# A binder for an immunity protein, one round at a time

Our target is Immunity protein 26 of a polymorphic toxin system, from Bacteroidota. Immunity proteins of this kind protect a bacterium from toxins made by itself or its kin. Every structure and every ranking in this talk is a computed prediction, and nothing has been measured.

Target sequence: MYTPGRIIYFDPFYFKNGASARSKYFLVLKVIGNVTVLASLPSSKYHLPASLDIDHGCIEIPDGCVNCYVFKNGQIITKCGFSFELDTFLYGQWLDEYDLENLKDKYQVEGIEYKIIGELLEDELQKVINCFTASAVVKRKFKRLLAQSPL

Starting binder, a 94-residue minibinder: NSLSQEQKDRLVKLIMEKNEEVDSYLQQKVAEKRERGEDGDGGGETIEDIEDEILPLRIAFYLLMYKVKAGAFKREEDVLKLANELYDSVMGNQ

The predicted pose of the binder on its target:
């Protein structure tokens, strides 16, 4: 279930801070023992003007304290041929760690509590990880976790 | 022709001022919702909805500023149109 590169959909997801539960997509970046590093995908309702033309890949803007990896709309990014219909921004500042056993206990039944959407191509996943580990604005904790070899 | 360095400097200043106004407004909006405990209130934006706008807009303003510095625009009006489009997506129609 929790394999690096998998995009998992939860319905609903129960947030750590007690915010209202809602559906949420996550990308699994790393699993080390009982620690899982997930990147949440935003509910993108905003579209940049076409004349700004943002490319697929890593954006690093240290002066603005922002780092993200862009999945360009229509770009196939998974082994099964999935693409987002809208430009999707994966922010390095929104990385978080989760207890793997707690996730498994909360989200037990595929098709009811969660759904596996796809698995990133290996080179795509590596580009995402490189984007975050090279960033000046990603927390050092996550850069270290992402750089570790799996056990 | 192309924009003068003086025109570029003025446009960069304006772009970054609009970015600051938009960013501050959205940050304050989030802080107020958290203080009131009204996340997901009836008919209103959720905190996640507002937070999901902050970074894309910041990226857009910075990219616009970089394009101005790089000489991508020939007319001040084209830059102002884009800057106002970004600004008004959040701040428009008071």
């Amino acid at each position: 279930m929790y394999t690096p590169g998998r995009i998992i959909y939860f319905d609903p997801f129960y947030f750590k801070n007690g915010a209202s539960a809602r559906s949420k997509y996550f990308l699994v970046l790393k699993v080390i023992g009982n620690v899982t590093v997930l990147a949440s995908l935003p509910s993108s309702k905003y579209h940049l003007p076409a004349s700004l033309d943002i490319d697929h890949g890593c954006i690093e803007i240290p002066d603005g304290c922002v780092n993200c990896y862009v999945f360009k709309n229509g770009q196939i990014i998974t082994k099964c041929g999935f693409s987002f219909e809208l430009d999707t921004f994966l922010y390095g500042q929104w990385l978080d760690e989760y207890d793997l056993e707690n996730l498994k206990d909360k989200y037990q039944v595929e098709g009811i509590e969660y759904k596996i959407i796809g698995e990133l191509l290996e080179d795509e996943l590596q580009k995402v990880i490189n984007c975050f580990t090279a960033s000046a604005v990603v927390k050092r904790k996550f850069k270290r976790l992402l750089a570790q070899s799996p056990l | 022709n192309s924009l003068s360095q003086e025109q570029k400097d003025r446009l960069v200043k304006l772009i970054m001022e609009k970015n600051e106004e938009v960013d501050s407004y959205l940050q304050q909006k989030v802080a107020e919702k958290r203080e009131r405990g009204e996340d997901g209130d009836g008919g209103g934006e959720t905190i996640e909805d507002i937070e999901d706008e902050i970074l894309p807009l910041r990226i857009a303003f910075y990219l616009l500023m970089y394009k101005v510095k790089a000489g991508a625009f020939k007319r001040e009006e084209d830059v102002l149109k884009l800057a106002n489009e970004l600004y008004d997506s959040v701040m428009g129609n008071q």

The target's site has three parts. In the middle is a mostly greasy strand surface: Ile59, Ile61, Val66, Phe89 and Tyr91, with Trp94 nearby in a loop. To one side lie basic residues, Arg22, Lys24 and Lys45. To the other lie Leu52, Ile54 and Pro49. The binder lays its second helix across the middle, with a loop before that helix and a third helix near Pro49.

Each round is compared with the reference, the best-ranked design so far.

## Round 1: I59L

The first substitution is I59L, in the middle of the binder's second helix. It ranks higher than the starting design and becomes the reference.

The binder's Ile59 sits against the target's Ile61, Val66 and Phe89. Leu59 keeps Val66 and Phe89, trades Ile61 for the target's Ile59, and adds Tyr91. Both side chains are greasy and equal in size, so the contacts don't clearly explain the gain.

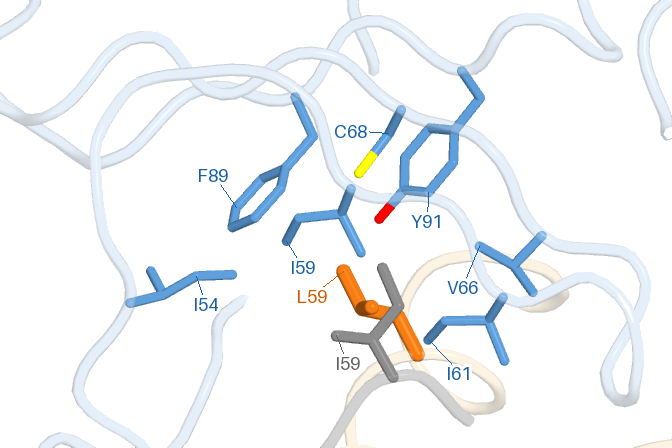
Close-up of I59L, with the old side chain gray, the new one orange and target residues including Ile61, Val66, Phe89 and Tyr91 blue. These views use one predicted model apiece and draw its polar contacts as dashes; some don't hold up in repeat predictions, and the text doesn't count them.

## Round 2: D49L/L55W/E85Q

Next come D49L and L55W in the second helix, with E85Q in the third. Together they score below the reference, which stays.

Asp49 holds salt bridges to the target's Arg22 and Lys45, and Leu49 has no lasting contact to replace them. Trp55 touches the same Tyr91, Gln93 and Trp94 that Leu55 did, while Gln85 rests on Pro49. The whole pose also shifts. Losing a negative charge beside two basic residues probably hurts, but the three changes can't be separated.

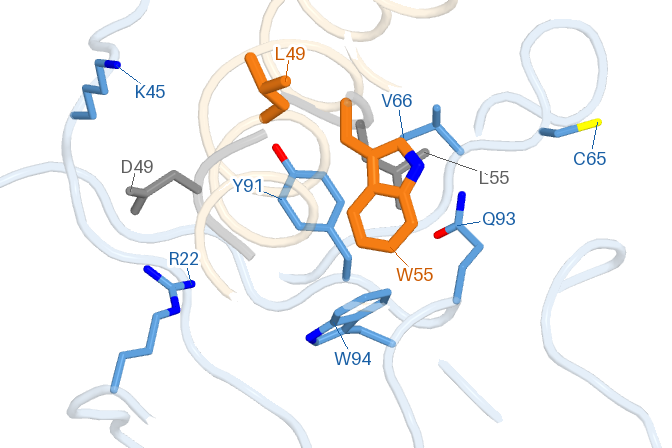
Close-up of L55W and D49L, with target residues including Arg22, Lys45, Tyr91 and Trp94.

## Round 3: R58K/Y62F/E85Y

This round swaps two second-helix residues for close relatives, R58K and Y62F, and adds E85Y in the third helix. The set ranks level with the reference, so it is not carried forward.

Arg58 hydrogen-bonds to the backbone of the target's Gly64 and Cys65; Lys58 keeps only a contact with Val66. Phe62 still covers Ile61, Asp63 and Gly64, but gives up Tyr62's hydrogen bond to the backbone of Asp63. Tyr85 settles on Pro49. The retained aromatic ring at 62 may help to cushion the lost hydrogen bonds.

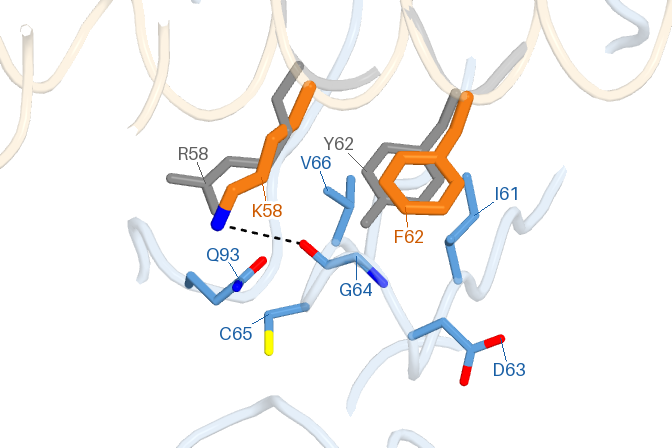
Close-up of Y62F and R58K, with target residues including Ile61, Asp63, Gly64 and Val66.

## Round 4: T46W/D52H/P56M

Here T46W changes the loop before the second helix, while D52H and P56M change the helix itself. The trio ranks higher, and all three join L59 in the new reference.

Thr46 only grazes Ser20 and Arg22 of the target. Trp46 covers both and hydrogen-bonds to the backbone of Ser20. Asp52 gives up a salt bridge with Lys24; His52 instead reaches Pro42, Phe89, Tyr91 and Trp94, with hydrogen bonds to Tyr91 and the backbone of Ser43. Met56 keeps Tyr46 and exchanges Tyr91 for Leu48. The larger contact surface plausibly drives the predicted gain, though no single substitution can claim it.

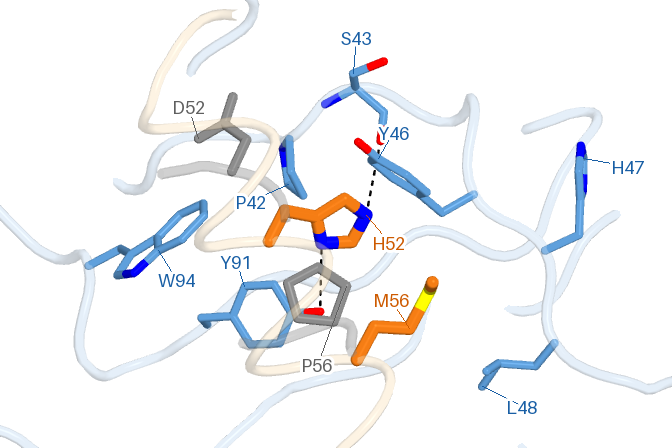
Close-up of D52H and P56M, with target residues including Pro42, Ser43, Tyr46, Leu48 and Tyr91.

## Round 5: E48K/L55M/L82Y

Now E48K and L55M alter the second helix and L82Y the third. This combination ranks far lower, and the reference stands.

Glu48 forms salt bridges with the target's Arg22 and Lys24 and hydrogen-bonds to Ser40. Lys48 retains only a faint touch on Phe15. Met55 still covers Tyr91 and Trp94 and adds Val66, while residue 82 moves from Pro49 to Ser51. Placing a positive charge near two others is the likeliest problem, but it isn't isolated here.

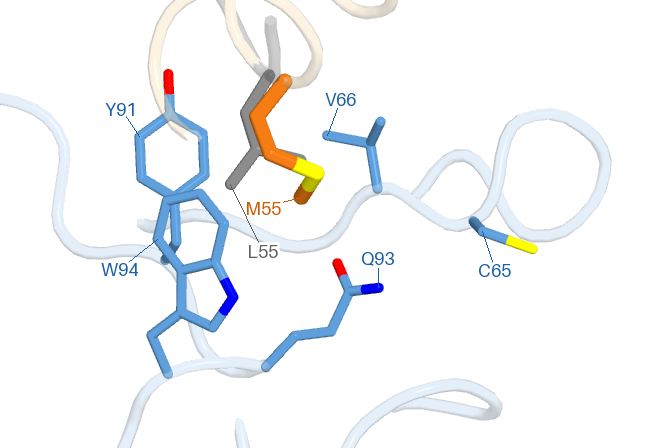
Close-up of L55M, with target residues including Val66, Tyr91, Gln93 and Trp94.

## Round 6: R36N/H52A/M56F

The substitutions are R36N in the first helix, and H52A and M56F in the second. The result is a tie, and the reference keeps its place.

Residue 36 has no lasting target contact before or after. Ala52 loses both of His52's side-chain hydrogen bonds and most of its contacts, leaving only Trp94. Phe56, meanwhile, keeps Tyr46 and Leu48 and adds His47 and Phe89. The bigger greasy side chain at 56 may offset what is lost at 52.

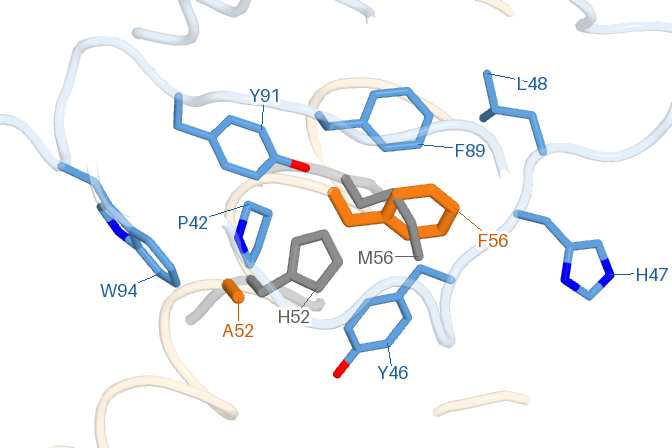
Close-up of H52A and M56F, with target residues including Pro42, Tyr46, Leu48, Phe89 and Tyr91.

## Round 7: D39T/D41A/M56L

Two loop substitutions, D39T and D41A, arrive with M56L in the second helix. Again the prediction barely separates the variant from the reference, which stays.

Thr39 keeps Asp39's contact with the target's Ala19 and its backbone hydrogen bonds to Ser20, and adds another hydrogen bond to Ser20. Ala41 loses most of its touch on Ser20. Leu56 holds Tyr46 and Leu48 and gains Phe89. Since Leu and Met are both greasy and similar in size, little change at 56 is unsurprising.

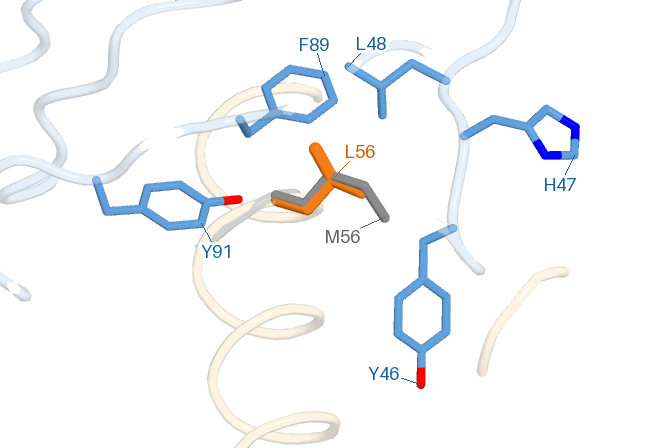
Close-up of M56L, with target residues Tyr46, His47, Leu48, Phe89 and Tyr91.

## Round 8: W46D/D49Y/A60M

We return to the loop with W46D, plus D49Y and A60M in the second helix. The set is expected to hurt binding, and the reference is unchanged.

Trp46 leaves Ser20 and Arg22, and Asp46 makes no lasting contact in its place. Tyr49 loses the salt bridge to Arg22 and just brushes Lys45. Met60 does reach further than Ala60, touching the target's Leu52 and Ile54 as well as Leu48. That extra greasy contact apparently doesn't make up for the losses in the basic region and around Ser20.

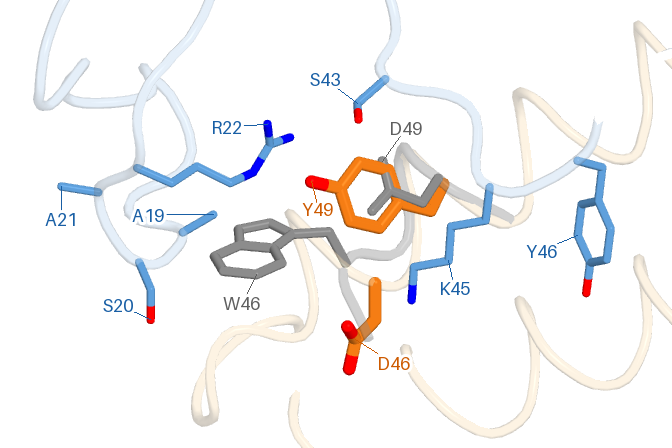
Close-up of W46D and D49Y, with target residues including Ser20, Arg22, Lys45 and Tyr46.

## Round 9: W46T/H52G/M56F

W46T restores the starting loop residue, H52G strips a helix side chain, and M56F enlarges another. The variant scores below the reference, so none is kept.

Thr46 slips back to a glancing touch on Arg22. Gly52 loses His52's side-chain hydrogen bonds and nearly all its contact. Phe56 makes the same broad contacts as in round 6, yet the ranking falls this time. Glycine also tends to loosen helices, which may add to the cost, but W46T changes alongside it.

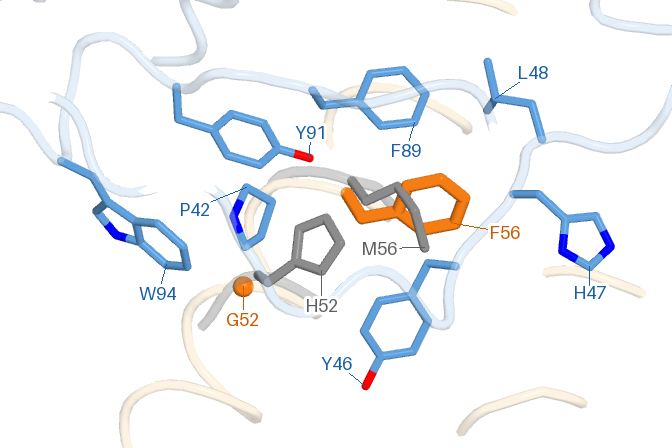
Close-up of M56F and H52G, with target residues including Pro42, Tyr46, Leu48, Phe89 and Tyr91.

## Round 10: K67Q

A single substitution this time: K67Q, late in the second helix. It ranks about even with the reference and is not carried forward.

Lys67 rests on the target's Leu52, and Gln67 touches Leu52 and Ser51 only lightly. Lys67 has no salt bridge with the target, so removing its charge probably costs little.

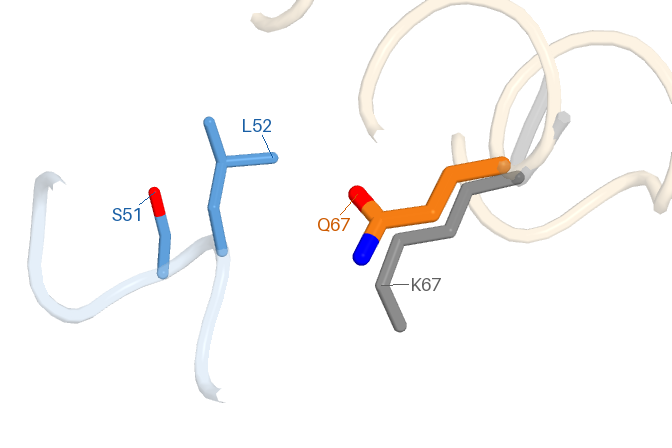
Close-up of K67Q, with target residues Ser51 and Leu52.

## Round 11: D39F/L59W/E85M

D39F in the loop, L59W in the second helix and E85M in the third come together. They rank lower, and the reference remains.

Trp59 spreads over much of the target's greasy center, including Leu48, Ile54, Val66 and Phe89, and hydrogen-bonds to Tyr91. Phe39 keeps Ala19 but loses the backbone hydrogen bonds to Ser20. Met85 stays on Pro49. More contact at 59 clearly doesn't guarantee a better ranking; the bulk may disturb its neighbors, as Leu63 loses its contact with Ile54.

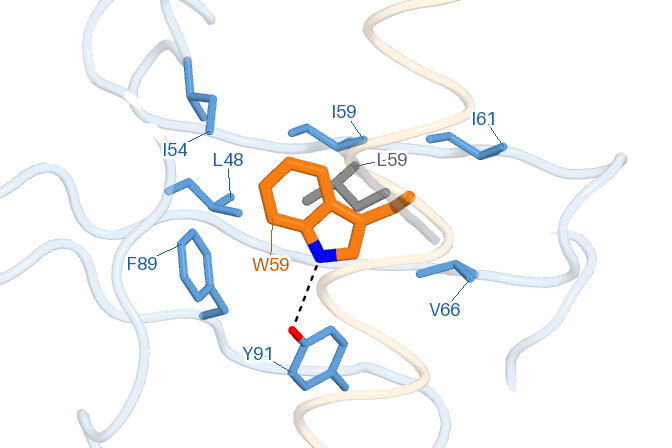
Close-up of L59W, with target residues including Leu48, Ile54, Ile59, Val66, Phe89 and Tyr91.

## Round 12: L55Q/R58K/L86S

L55Q and R58K fall in the second helix, L86S in the third. The prediction drops far below the reference, which stays.

Leu55 covers Tyr91 and Trp94, Arg58 hydrogen-bonds to the backbone of Gly64, and Leu86 sits on Pro49. The variant's placement is too uncertain for its new contacts to be read. Two greasy side chains become polar, a likely penalty at a greasy surface, though their shares are unknown.

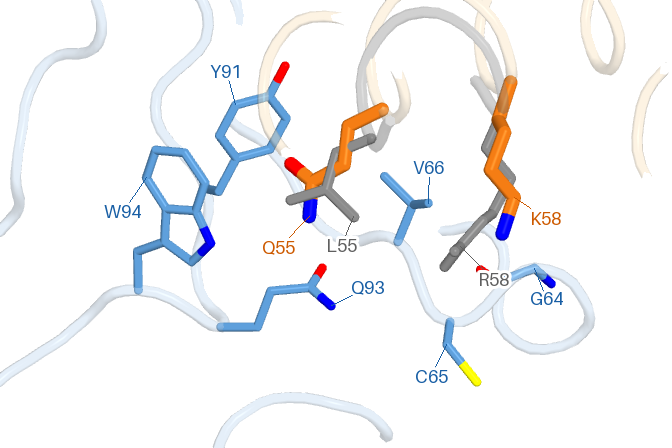
Close-up of L55Q and R58K, the variant laid onto the earlier design's pose, with target residues including Gly64, Val66, Tyr91 and Trp94.

## Round 13: L59F/Y62G/E85Q

L59F and Y62G change the second helix and E85Q the third. This trio ranks far lower, leaving the reference in place.

Phe59 gains a wide set of target contacts, among them Leu48, Ile54, Val66 and Cys68. Gly62, however, retains only a trace of Ile61, losing Asp63, Gly64 and the hydrogen bond to Asp63's backbone. Gln85 loosens from Pro49. Removing a whole aromatic side chain at 62 is a plausible major cost, but Phe59 can't be cleared.

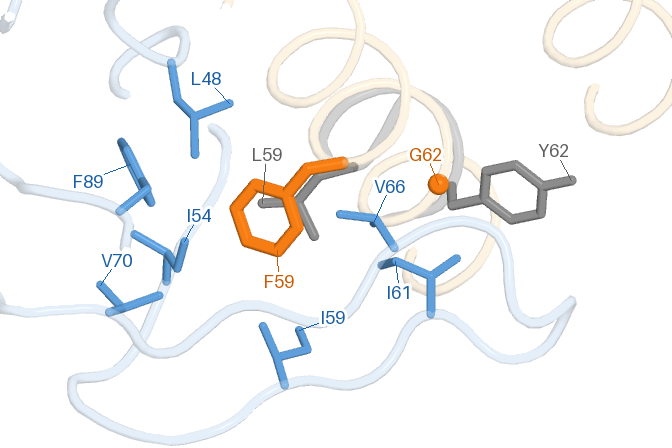
Close-up of L59F and Y62G, with target residues including Leu48, Ile54, Ile61, Val66 and Phe89.

## Round 14: G40E/E53T/L59F

L59F returns, now with G40E in the loop and E53T in the second helix. Once more the ranking falls far below the reference, and nothing is kept.

Gly40's backbone hydrogen bond to the target's Ser20 disappears, as do those of neighboring Asp39. Residue 53 makes no lasting contact either way. Phe59 again touches more of the greasy center than Leu59. Replacing tiny glycine with a larger, charged residue may upset the loop, but the contacts can't divide the blame between 40 and 59.

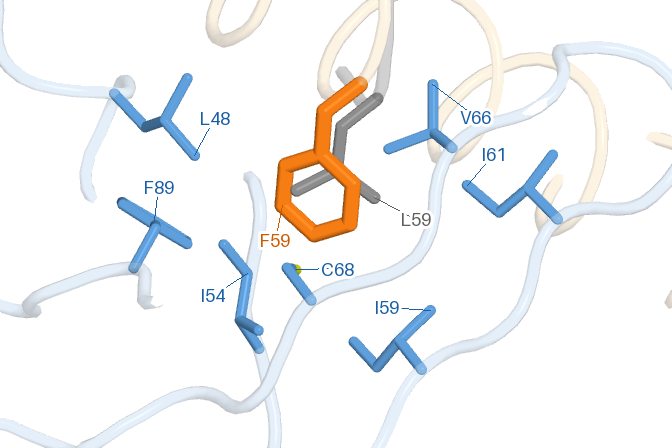
Close-up of L59F, with target residues including Leu48, Ile54, Ile59, Val66 and Phe89.

## Round 15: L59I/L63I/L86I

Three leucines become isoleucines: L59I and L63I in the second helix, L86I in the third. The set ranks higher and is carried forward, so position 59 is back to its starting residue.

The binder's Ile59 keeps the target's Ile59 and Ile61 and trades Phe89 for Val66 and Cys68. Ile63 adds Leu52 to Ile54, and Ile86 stays on Pro49. All three remain greasy and the same size, so the gain probably reflects finer fit, with no way to say at which position.

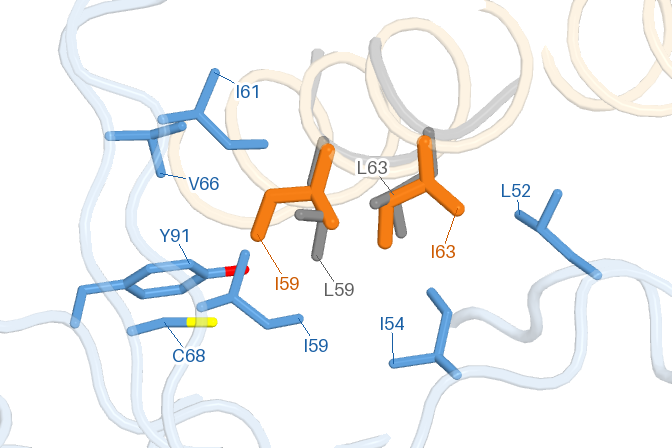
Close-up of L59I and L63I, with target residues including Leu52, Ile54, Ile61, Val66 and Cys68.

## Round 16: D41L/E48A/D49E

D41L sits in the loop, with E48A and D49E in the second helix. Together they rank far lower, and the reference holds.

Ala48 loses Glu48's salt bridge with Lys24 and most of its contact with Trp94. Glu49 keeps the negative charge, but its longer side chain loses the salt bridges to Arg22 and Lys45. Leu41 still only skims Ser20. Weaker charge pairing with the basic residues is the likeliest reason.

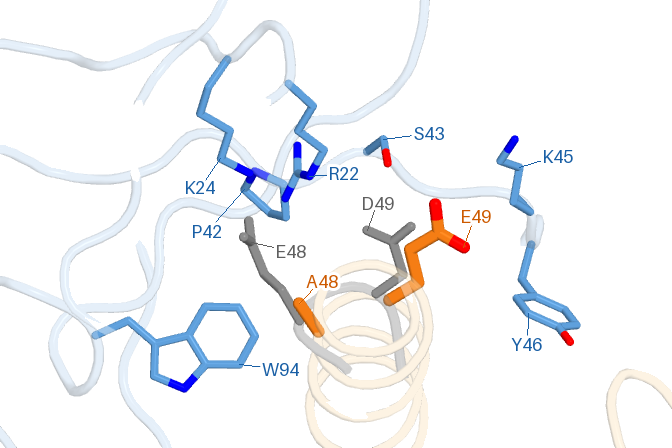
Close-up of E48A and D49E, with target residues including Arg22, Lys24, Lys45 and Trp94.

## Round 17: L57F

L57F stands alone, in the second helix. It neither helps nor hurts appreciably, so Leu57 stays.

Leu57 only skims the target's Leu48, while Phe57 contacts both Leu48 and Tyr46. Elsewhere, Gly40 loses its backbone hydrogen bond to Ser20, and the binder's Lys29 comes near the target's Lys45, like charge facing like. These losses may cancel the added aromatic contact.

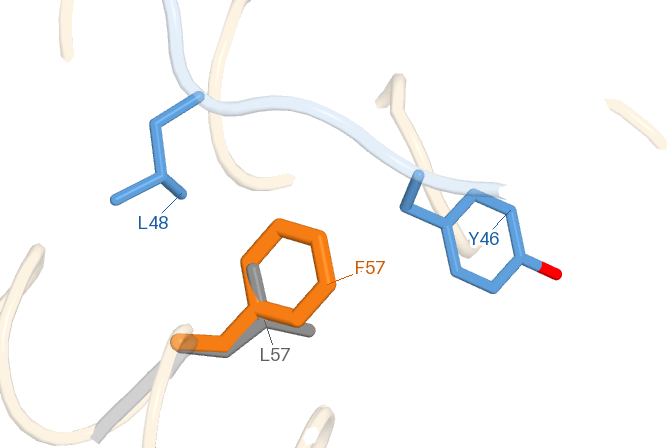
Close-up of L57F, with target residues Tyr46 and Leu48.

## The design that comes out on top

The best-ranked design is the reference set in round 15. It differs from the start by T46W, D52H, P56M, L63I and L86I, and is predicted to bind far better.

Final design: NSLSQEQKDRLVKLIMEKNEEVDSYLQQKVAEKRERGEDGDGGGEWIEDIEHEILMLRIAFYILMYKVKAGAFKREEDVLKLANEIYDSVMGNQ

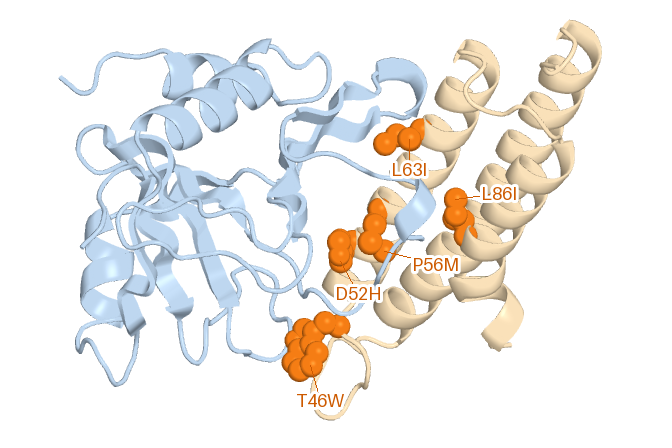
The whole final complex, target pale blue and binder pale orange, with side chains that differ from the start as orange spheres.

## What this target wants from a binder

The predictions favor a greasy stripe along the second helix. Position 55 does best as Leu; Trp, Met and Gln all appear in lower-ranked sets, though never alone. Position 59 favors Leu or Ile, while Phe and Trp gain contacts but occur only in sets that rank lower. Position 56 accepts Met, Leu or Phe, and Ile suits 63 in the best design.

Beside the target's Arg22, Lys24 and Lys45, the binder should carry acids: Glu at 48 and Asp at 49. Every set that replaces either one ranks lower, and even Glu at 49 appears in a poor one. Avoid positive charge at 48.

In the loop, Trp46 is favored for covering Ser20 and Arg22, and both sets that remove it rank lower. Keep Gly40 as well, more tentatively. At 39, Thr is tolerated when the backbone hydrogen bonds to Ser20 survive.

At 62, keep an aromatic ring: Phe is tolerated within its set, whereas Gly appears in a far worse one. His52 makes many contacts, yet a set with Ala there ties, so its value remains uncertain. Near Pro49, a greasy residue at 86 looks sensible, while 85 teaches little. Positions 57 and 67, each tested alone, leave room for change.

The broadest lesson is that more contact is not automatically better. The predictions reward greasy residues of moderate size in the center, acids beside the basic residues, and a loop that keeps its hold on Ser20.